Nanobody variants against a WXG100 family type VII secretion target from Cyanophyceae

Target sequence: MSEYDQRQLHLMSEYIKEFEQGKLKLESLIDTLEALMVSLQTTEASWKDAFESEWWTLEQLYAVALEQSETNLLSSSRDAIDETIVNMKHLLGEVLSPKAALGV

Starting nanobody, numbered sequentially rather than by an antibody scheme: QVQLVESGGGLVRPGGSLRLSCAASGSGVRLLFGGWYRQAPGKQRELVARINYDDRIRYADSVKGRFTISRDNAKNAVYLQMNSLKPEDTAVYYCNALILSDTIRQYWGQGTQVTVSS

This is the structural model for those sequences.
Amino acid sequence: MSEYDQRQLHLMSEYIKEFEQGKLKLESLIDTLEALMVSLQTTEASWKDAFESEWWTLEQLYAVALEQSETNLLSSSRDAIDETIVNMKHLLGEVLSPKAALGV
Amino acid sequence: QVQLVESGGGLVRPGGSLRLSCAASGSGVRLLFGGWYRQAPGKQRELVARINYDDRIRYADSVKGRFTISRDNAKNAVYLQMNSLKPEDTAVYYCNALILSDTIRQYWGQGTQVTVSS
């Protein structure tokens, strides 16, 4: 995996952390993760497909929250958003692990 | 309690067709998005097809033009029409859905075996 892709993946992790800290709104996280995900050049396609599925889940949770007139996404979407965030962090942890960085 | 019930798998010859169905059980539930994943022995689970809340659709490249995903909101169901089946389509197929009830959660079905063999 290229150093460029490693930096992009670390940025994705950083923006997720900012979202969890309340420093980044959900819509901004969705847009930023899309841009970073699309920029990946050497990361395995199977990993990108898995992460994109979580990204689509997050985007759909945002769309439902808007339809439900939820201002804070706290009651009907919060657990599902949290679960999606955990899945994204797991995927990032796997691809950035020393084992994956060594290749096979 | 919400459950996803899959059906429609089986054994079929190459070039054949199967239709998978997935329905959310429970009263007062609404299917928001649905999709199908598959897992062949020794491989990671991979996306096959997904239909979103706003009806946008994604297919894996390997199935484009052969598989069609659709939904029936009145039945809270998602369907996968699989045509021109190949041996490499052999896998356990899992339904995945985002369901609105008293909360919003993702659910997975139990899996249904699809075997394409001469």

All structures and binding changes here are computed predictions, not measurements.

1. Q: Does p.Asn52Gly/p.Gln106Lys improve the predicted fit with the target? A: Yes, predicted binding improves, and both swaps stay. In CDR3, Gln106 only grazes the target, whereas the positively charged Lys106 forms a salt bridge with target Glu54 and a hydrogen bond to target Thr57. In CDR2, Gly52 gives up Asn52's packing against target Trp56 and Gln60, while binder Arg50 trades its hydrogen bonds for a salt bridge with target Glu52. The new charge pairs plausibly outweigh the losses.

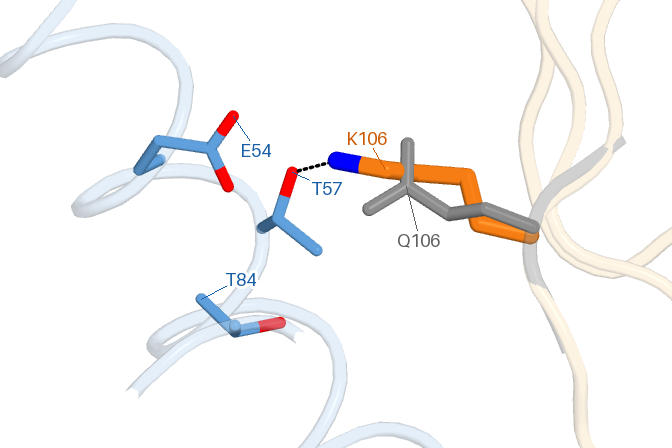
The p.Gln106Lys swap near target Glu54, Thr57 and Thr84, with the old side chain gray, the new one orange and target residues blue. Throughout, dashed lines are the polar contacts of just the one model drawn; some don't hold up in repeat predictions, and the text doesn't count them.

2. Q: Would p.Phe33Tyr/p.Arg50Lys/p.Thr103Asn bind better or worse than the best design so far? A: Worse, by prediction. Tyr33 in CDR1 hydrogen-bonds to target Thr57, and Lys50 keeps arginine's contacts. However, Asn103 loses threonine's hydrogen bond to the backbone of target Ser76, and binder Ile104 stops packing there, so a loosened CDR3 may be responsible.

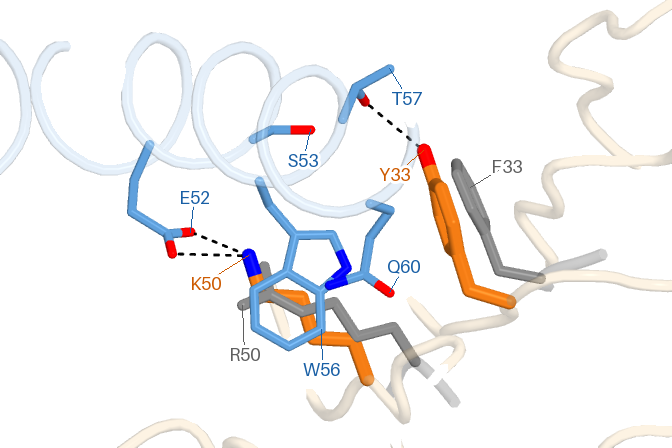
The p.Phe33Tyr/p.Arg50Lys swaps near target Glu52, Ser53, Trp56, Thr57 and Gln60.

3. Q: For binding, keep or toss p.Phe33Tyr/p.Arg56Lys? A: Either, as predicted binding is about unchanged; neither swap is carried forward. Tyr33 exchanges packing against target Thr57 for a hydrogen bond, apparently an even trade. Binder Arg56 only brushes target Glu59, so Lys56 has little to lose.

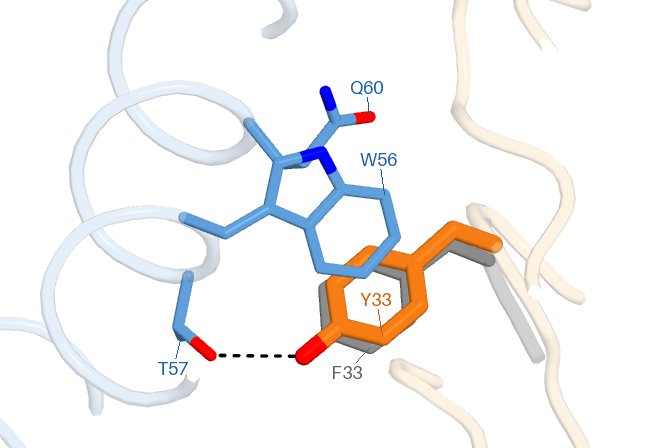
The p.Phe33Tyr swap near target Trp56, Thr57 and Gln60.

4. Q: Claim: p.Tyr53Phe/p.Ile104Val and the best design so far bind about equally. True or false? A: True in the model, and the design stays as it is. Phe53 loses the hydrogen bond to target Glu67 but still lies against target Val64 and Glu67, suggesting the hydroxyl is dispensable. Val104 preserves isoleucine's backbone bond to target Ser76 and its packing.

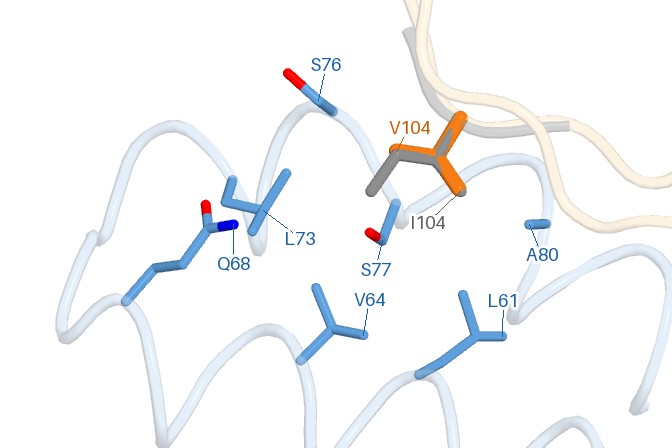
The p.Ile104Val swap near target Leu61, Val64, Gln68, Leu73, Ser76, Ser77 and Ala80.

5. Q: Does p.Tyr53Ile/p.Thr103Lys improve the predicted fit? A: No, predicted binding is about the same, and neither swap stays. Ile53 lets go of target Glu67 but makes hydrophobic contact with target Ala63 and Val64. Lys103 trades the bond to target Ser76 for a salt bridge with target Asp79, and binder Arg30 pairs with target Glu67. Gains and losses seem to cancel.

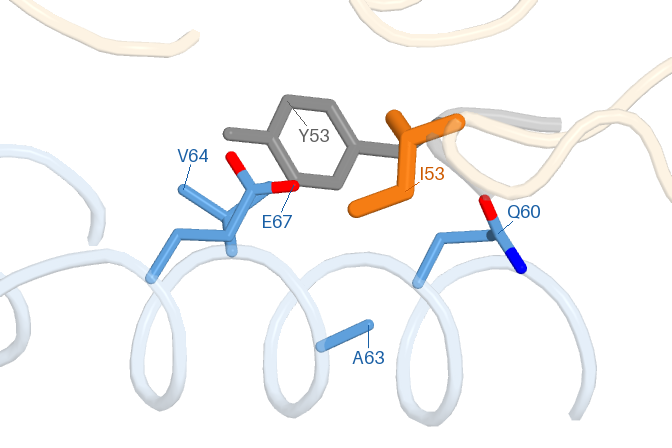
The p.Tyr53Ile swap near target Gln60, Ala63, Val64 and Glu67.

6. Q: Would p.Leu32Pro/p.Phe33Tyr bind better or worse than the best design so far? A: The prediction is worse. Pro32 still meets target Val64, but Tyr33 loses target Thr57, and binder Thr103 and Ile104 release target Ser76 despite new packing elsewhere. Since variant 3 tolerates Tyr33, the rigid proline is the likelier cause.

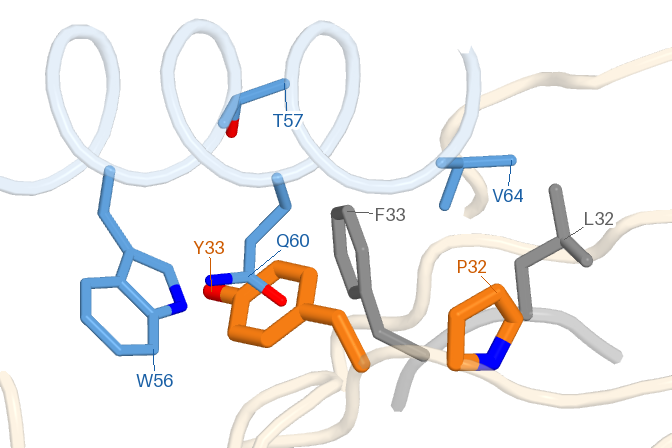
The p.Leu32Pro/p.Phe33Tyr swaps near target Trp56, Thr57, Gln60 and Val64.

7. Q: For binding, keep or toss p.Tyr53Trp/p.Thr103Leu? A: Toss; predicted binding is far worse. The model cannot place this variant reliably, so its contacts are unknown. Tryptophan may be too bulky beside target Val64 and Glu67, and leucine lacks the hydroxyl threonine can offer target Ser76.

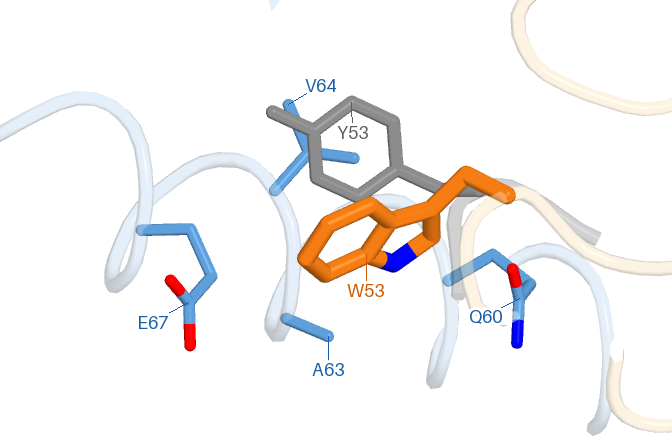
The p.Tyr53Trp swap near target Gln60, Ala63, Val64 and Glu67.

8. Q: Claim: p.Arg50Val/p.Ile51Leu and the best design so far bind about equally. True or false? A: False; it is predicted to bind worse. Val50 still rests against target Trp56 but cannot pair with target Glu52, and Leu51 loses a marginal contact. Binder Asp54 also ends up near target Glu59, where like charges repel. Both electrostatic changes probably hurt.

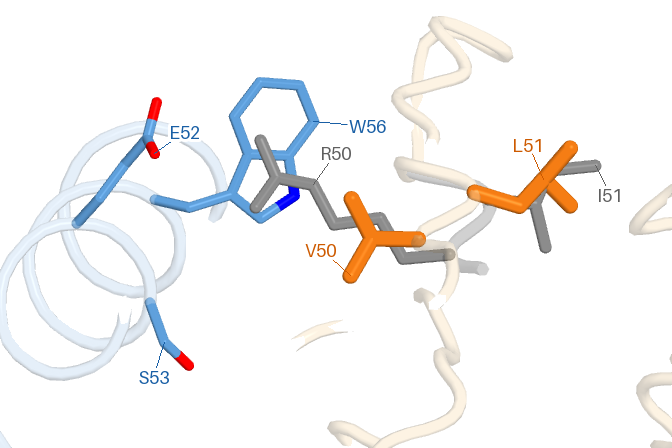
The p.Arg50Val/p.Ile51Leu swaps near target Glu52, Ser53 and Trp56.

9. Q: Does p.Arg56Ser/p.Leu100Glu improve the predicted fit? A: Yes, predicted binding improves, and both swaps stay. Leu100 in CDR3 only skims target Gln68 and Ser76, whereas Glu100 hydrogen-bonds to that glutamine, and binder Ile104 gains packing against target Ala80. Ser56 is as peripheral as Arg56. A polar residue seems to suit this polar patch, though neither swap is tested alone.

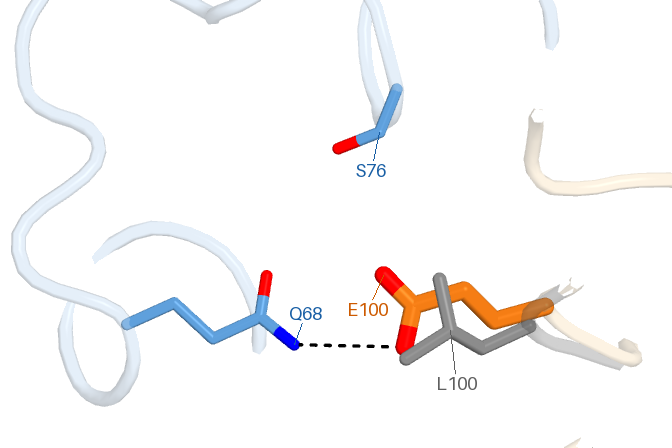
The p.Leu100Glu swap near target Gln68 and Ser76.

10. Q: Would p.Arg50Asn/p.Tyr53Gln/p.Asp54Asn bind better or worse than the best design so far? A: Far worse, by prediction. Neutral Asn50 loses the salt bridge with target Glu52. Gln53 keeps the backbone bond to target Gln60 but abandons target Ala63, Val64 and Glu67, and Asn54 makes no lasting contact. Weakening two CDR2 anchors together may explain the large drop.

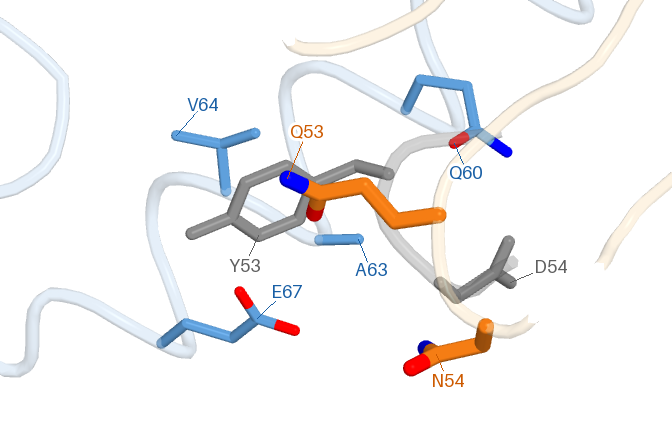
The p.Tyr53Gln/p.Asp54Asn swaps near target Gln60, Ala63, Val64 and Glu67.

11. Q: For binding, keep or toss p.Ile51Leu/p.Leu98Asp/p.Asp102Ser? A: Toss; predicted binding is far worse, and no dependable complex emerges. Binder Ile51 and Asp102 contribute little direct contact, but Leu98 lies against target Leu61. Placing a charge against that hydrophobic side chain is the likeliest problem.

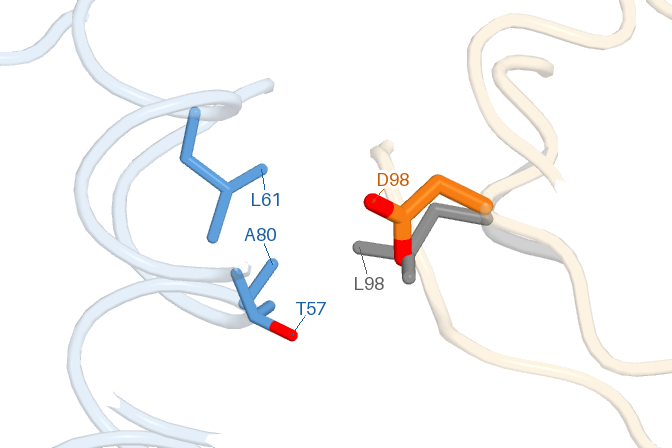
The p.Leu98Asp swap, laid onto the earlier design's pose, near target Thr57, Leu61 and Ala80.

12. Q: Claim: p.Tyr53Ser/p.Thr103Ile and the best design so far bind about equally. True or false? A: False; modelled binding is worse. Ser53 adds a hydrogen bond to target Gln60 but no longer covers target Ala63, Val64 and Glu67, while Ile103 loses the bond to target Ser76. The added bond apparently cannot compensate.

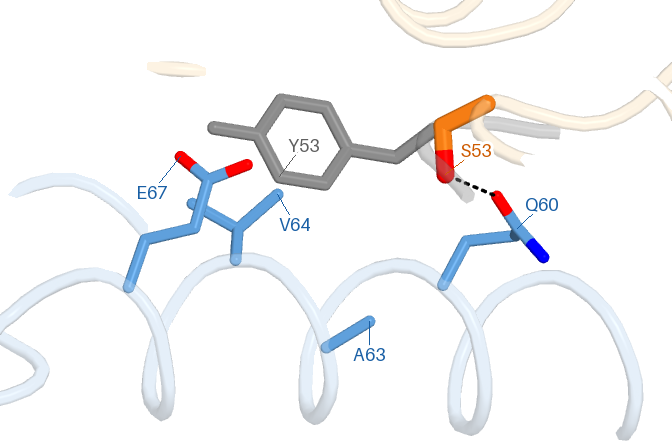
The p.Tyr53Ser swap near target Gln60, Ala63, Val64 and Glu67.

13. Q: Does p.Asp54Glu/p.Asp102Ser improve the predicted fit? A: No, predicted binding worsens. Neither position holds the target firmly before or after. Binder Phe33 loses target Leu61 while binder Lys106 regains its bond to target Thr57, so the contacts offer no clear explanation.

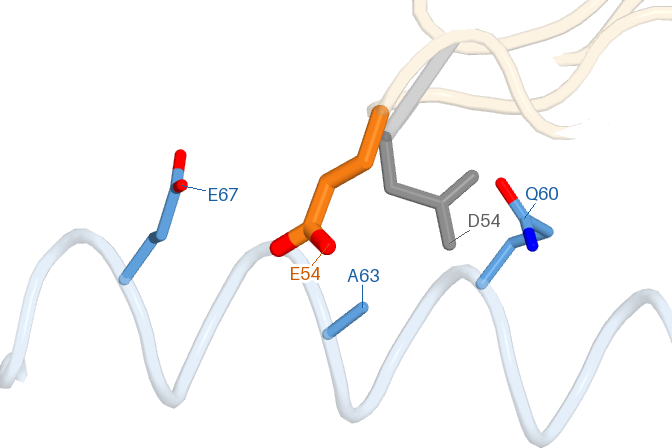
The p.Asp54Glu swap near target Gln60, Ala63 and Glu67.

14. Q: Would p.Phe33Tyr/p.Arg58Leu/p.Ile104Leu bind better or worse than the best design so far? A: The prediction is far worse. Leu58 forfeits arginine's salt bridge with target Glu52, and Tyr33 loses target Leu61 and Val64. Leu104 shifts to target Leu61, leaving target Ser76, Ser77 and Ala80 and breaking the backbone bond. These losses probably add up.

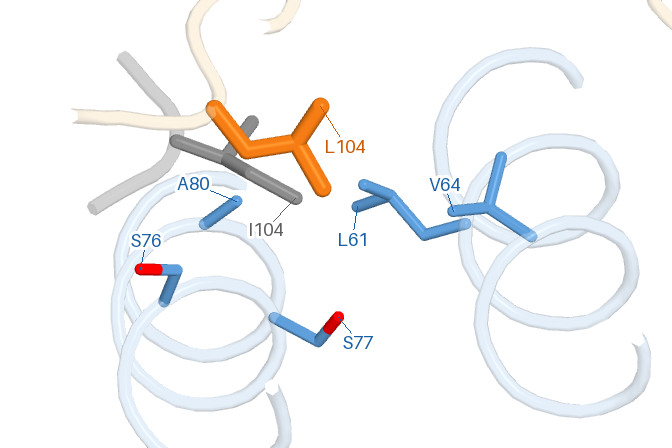
The p.Ile104Leu swap near target Leu61, Val64, Ser76, Ser77 and Ala80.

15. Q: For binding, keep or toss p.Tyr53Ile/p.Leu98Ile/p.Asp102Glu? A: Either; predicted binding is about the same, and none is carried forward. Ile53 retains target Val64 and the backbone bond to target Gln60, which seems sufficient. Ile98 eases away from target Leu61 while remaining hydrophobic, and Glu102, like Asp102, stays clear of the target.

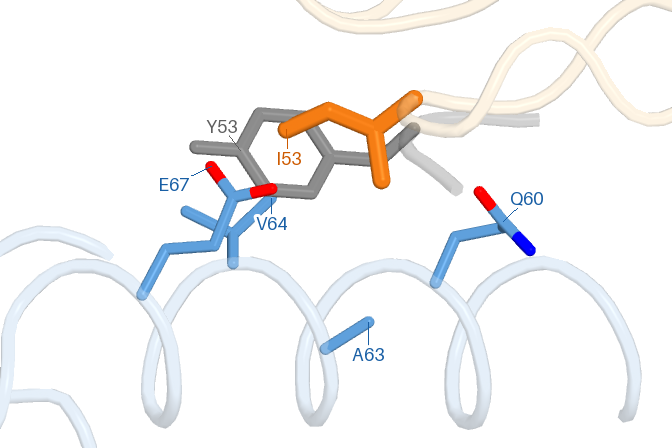
The p.Tyr53Ile swap near target Gln60, Ala63, Val64 and Glu67.

16. Q: Claim: p.Arg58Lys/p.Leu98Val/p.Ile99Val and the best design so far bind about equally. True or false? A: False; it is predicted to bind better, and all three swaps stay. Lys58 preserves the salt bridge with target Glu52, Val98 only brushes target Leu61, and binder position 99 remains out of contact. Nothing new forms, so the contacts do not explain the gain.

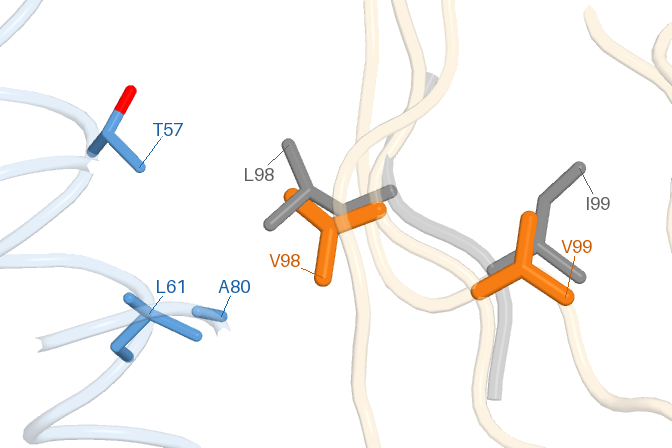
The p.Leu98Val/p.Ile99Val swaps near target Thr57, Leu61 and Ala80.

17. Q: Does p.Arg50Glu/p.Ser56Thr improve the predicted fit? A: No, predicted binding worsens. Glu50 still lies against target Trp56, but its negative charge cannot pair with target Glu52. Thr56 loses only faint contacts, making the charge reversal the likelier cause.

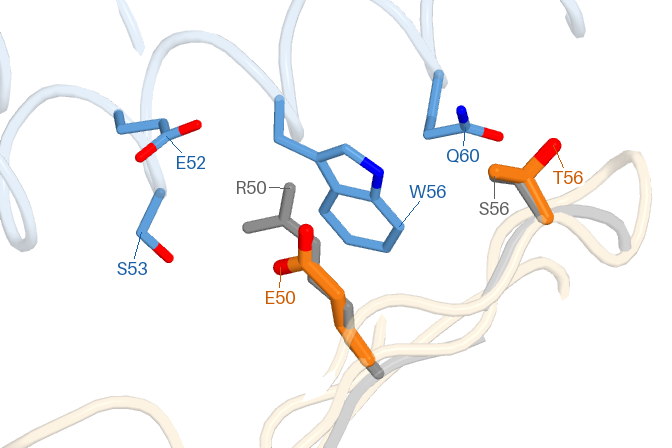
The p.Arg50Glu/p.Ser56Thr swaps near target Glu52, Ser53, Trp56 and Gln60.

18. Q: Would p.Gly34Ala/p.Arg50Ser/p.Ile51Ala bind better or worse than the best design so far? A: Worse, in the model. Both alanines graze target Trp56, as their predecessors do. Ser50 keeps contact with that ring but loses the salt bridge with target Glu52, again pointing to the value of the positive charge.

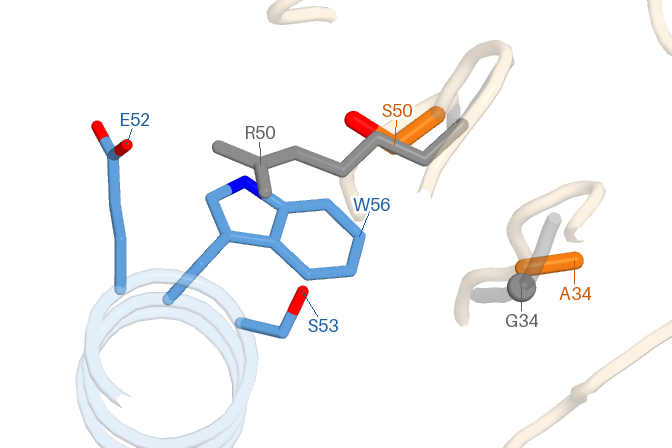
The p.Gly34Ala/p.Arg50Ser swaps near target Glu52, Ser53 and Trp56.

Variant 16 is the best overall, carrying p.Asn52Gly/p.Arg56Ser/p.Arg58Lys/p.Leu98Val/p.Ile99Val/p.Leu100Glu/p.Gln106Lys. It is predicted to bind far better than the start, with moderate confidence in the modelled interface.

Final nanobody: QVQLVESGGGLVRPGGSLRLSCAASGSGVRLLFGGWYRQAPGKQRELVARIGYDDSIKYADSVKGRFTISRDNAKNAVYLQMNSLKPEDTAVYYCNAVVESDTIRKYWGQGTQVTVSS

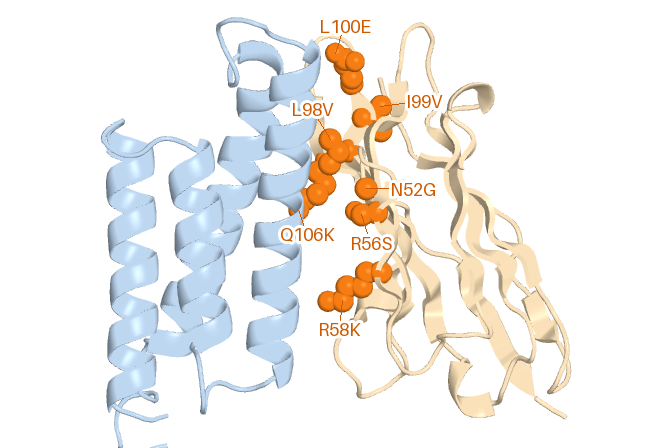
The final complex, with the target pale blue, the binder pale orange and side chains that differ from the start as orange spheres.

The predictions favor positive charges facing this target's acidic residues: binder Arg50 and Lys58 at target Glu52, binder Lys106 at target Glu54, and binder Arg105 at target Asp79. Between them, they favor hydrophobic cover, with binder Phe33 spanning target Trp56 to Val64 and binder Leu32 against target Val64. Binder position 53 suits tyrosine, phenylalanine or isoleucine, and position 98 a modest hydrophobic residue such as valine. In CDR3, they favor Glu100 bonding to target Gln68, Thr103 to the backbone of target Ser76, and isoleucine or valine at 104 holding that same backbone.

Because the swaps come in groups, blame is inferred, but the predictions disfavor replacing binder Arg50, even with lysine, or removing the charge at 58. They also argue against binder proline at 32, tryptophan, glutamine or serine at 53, aspartate at 98, asparagine, leucine or isoleucine at 103, and leucine at 104.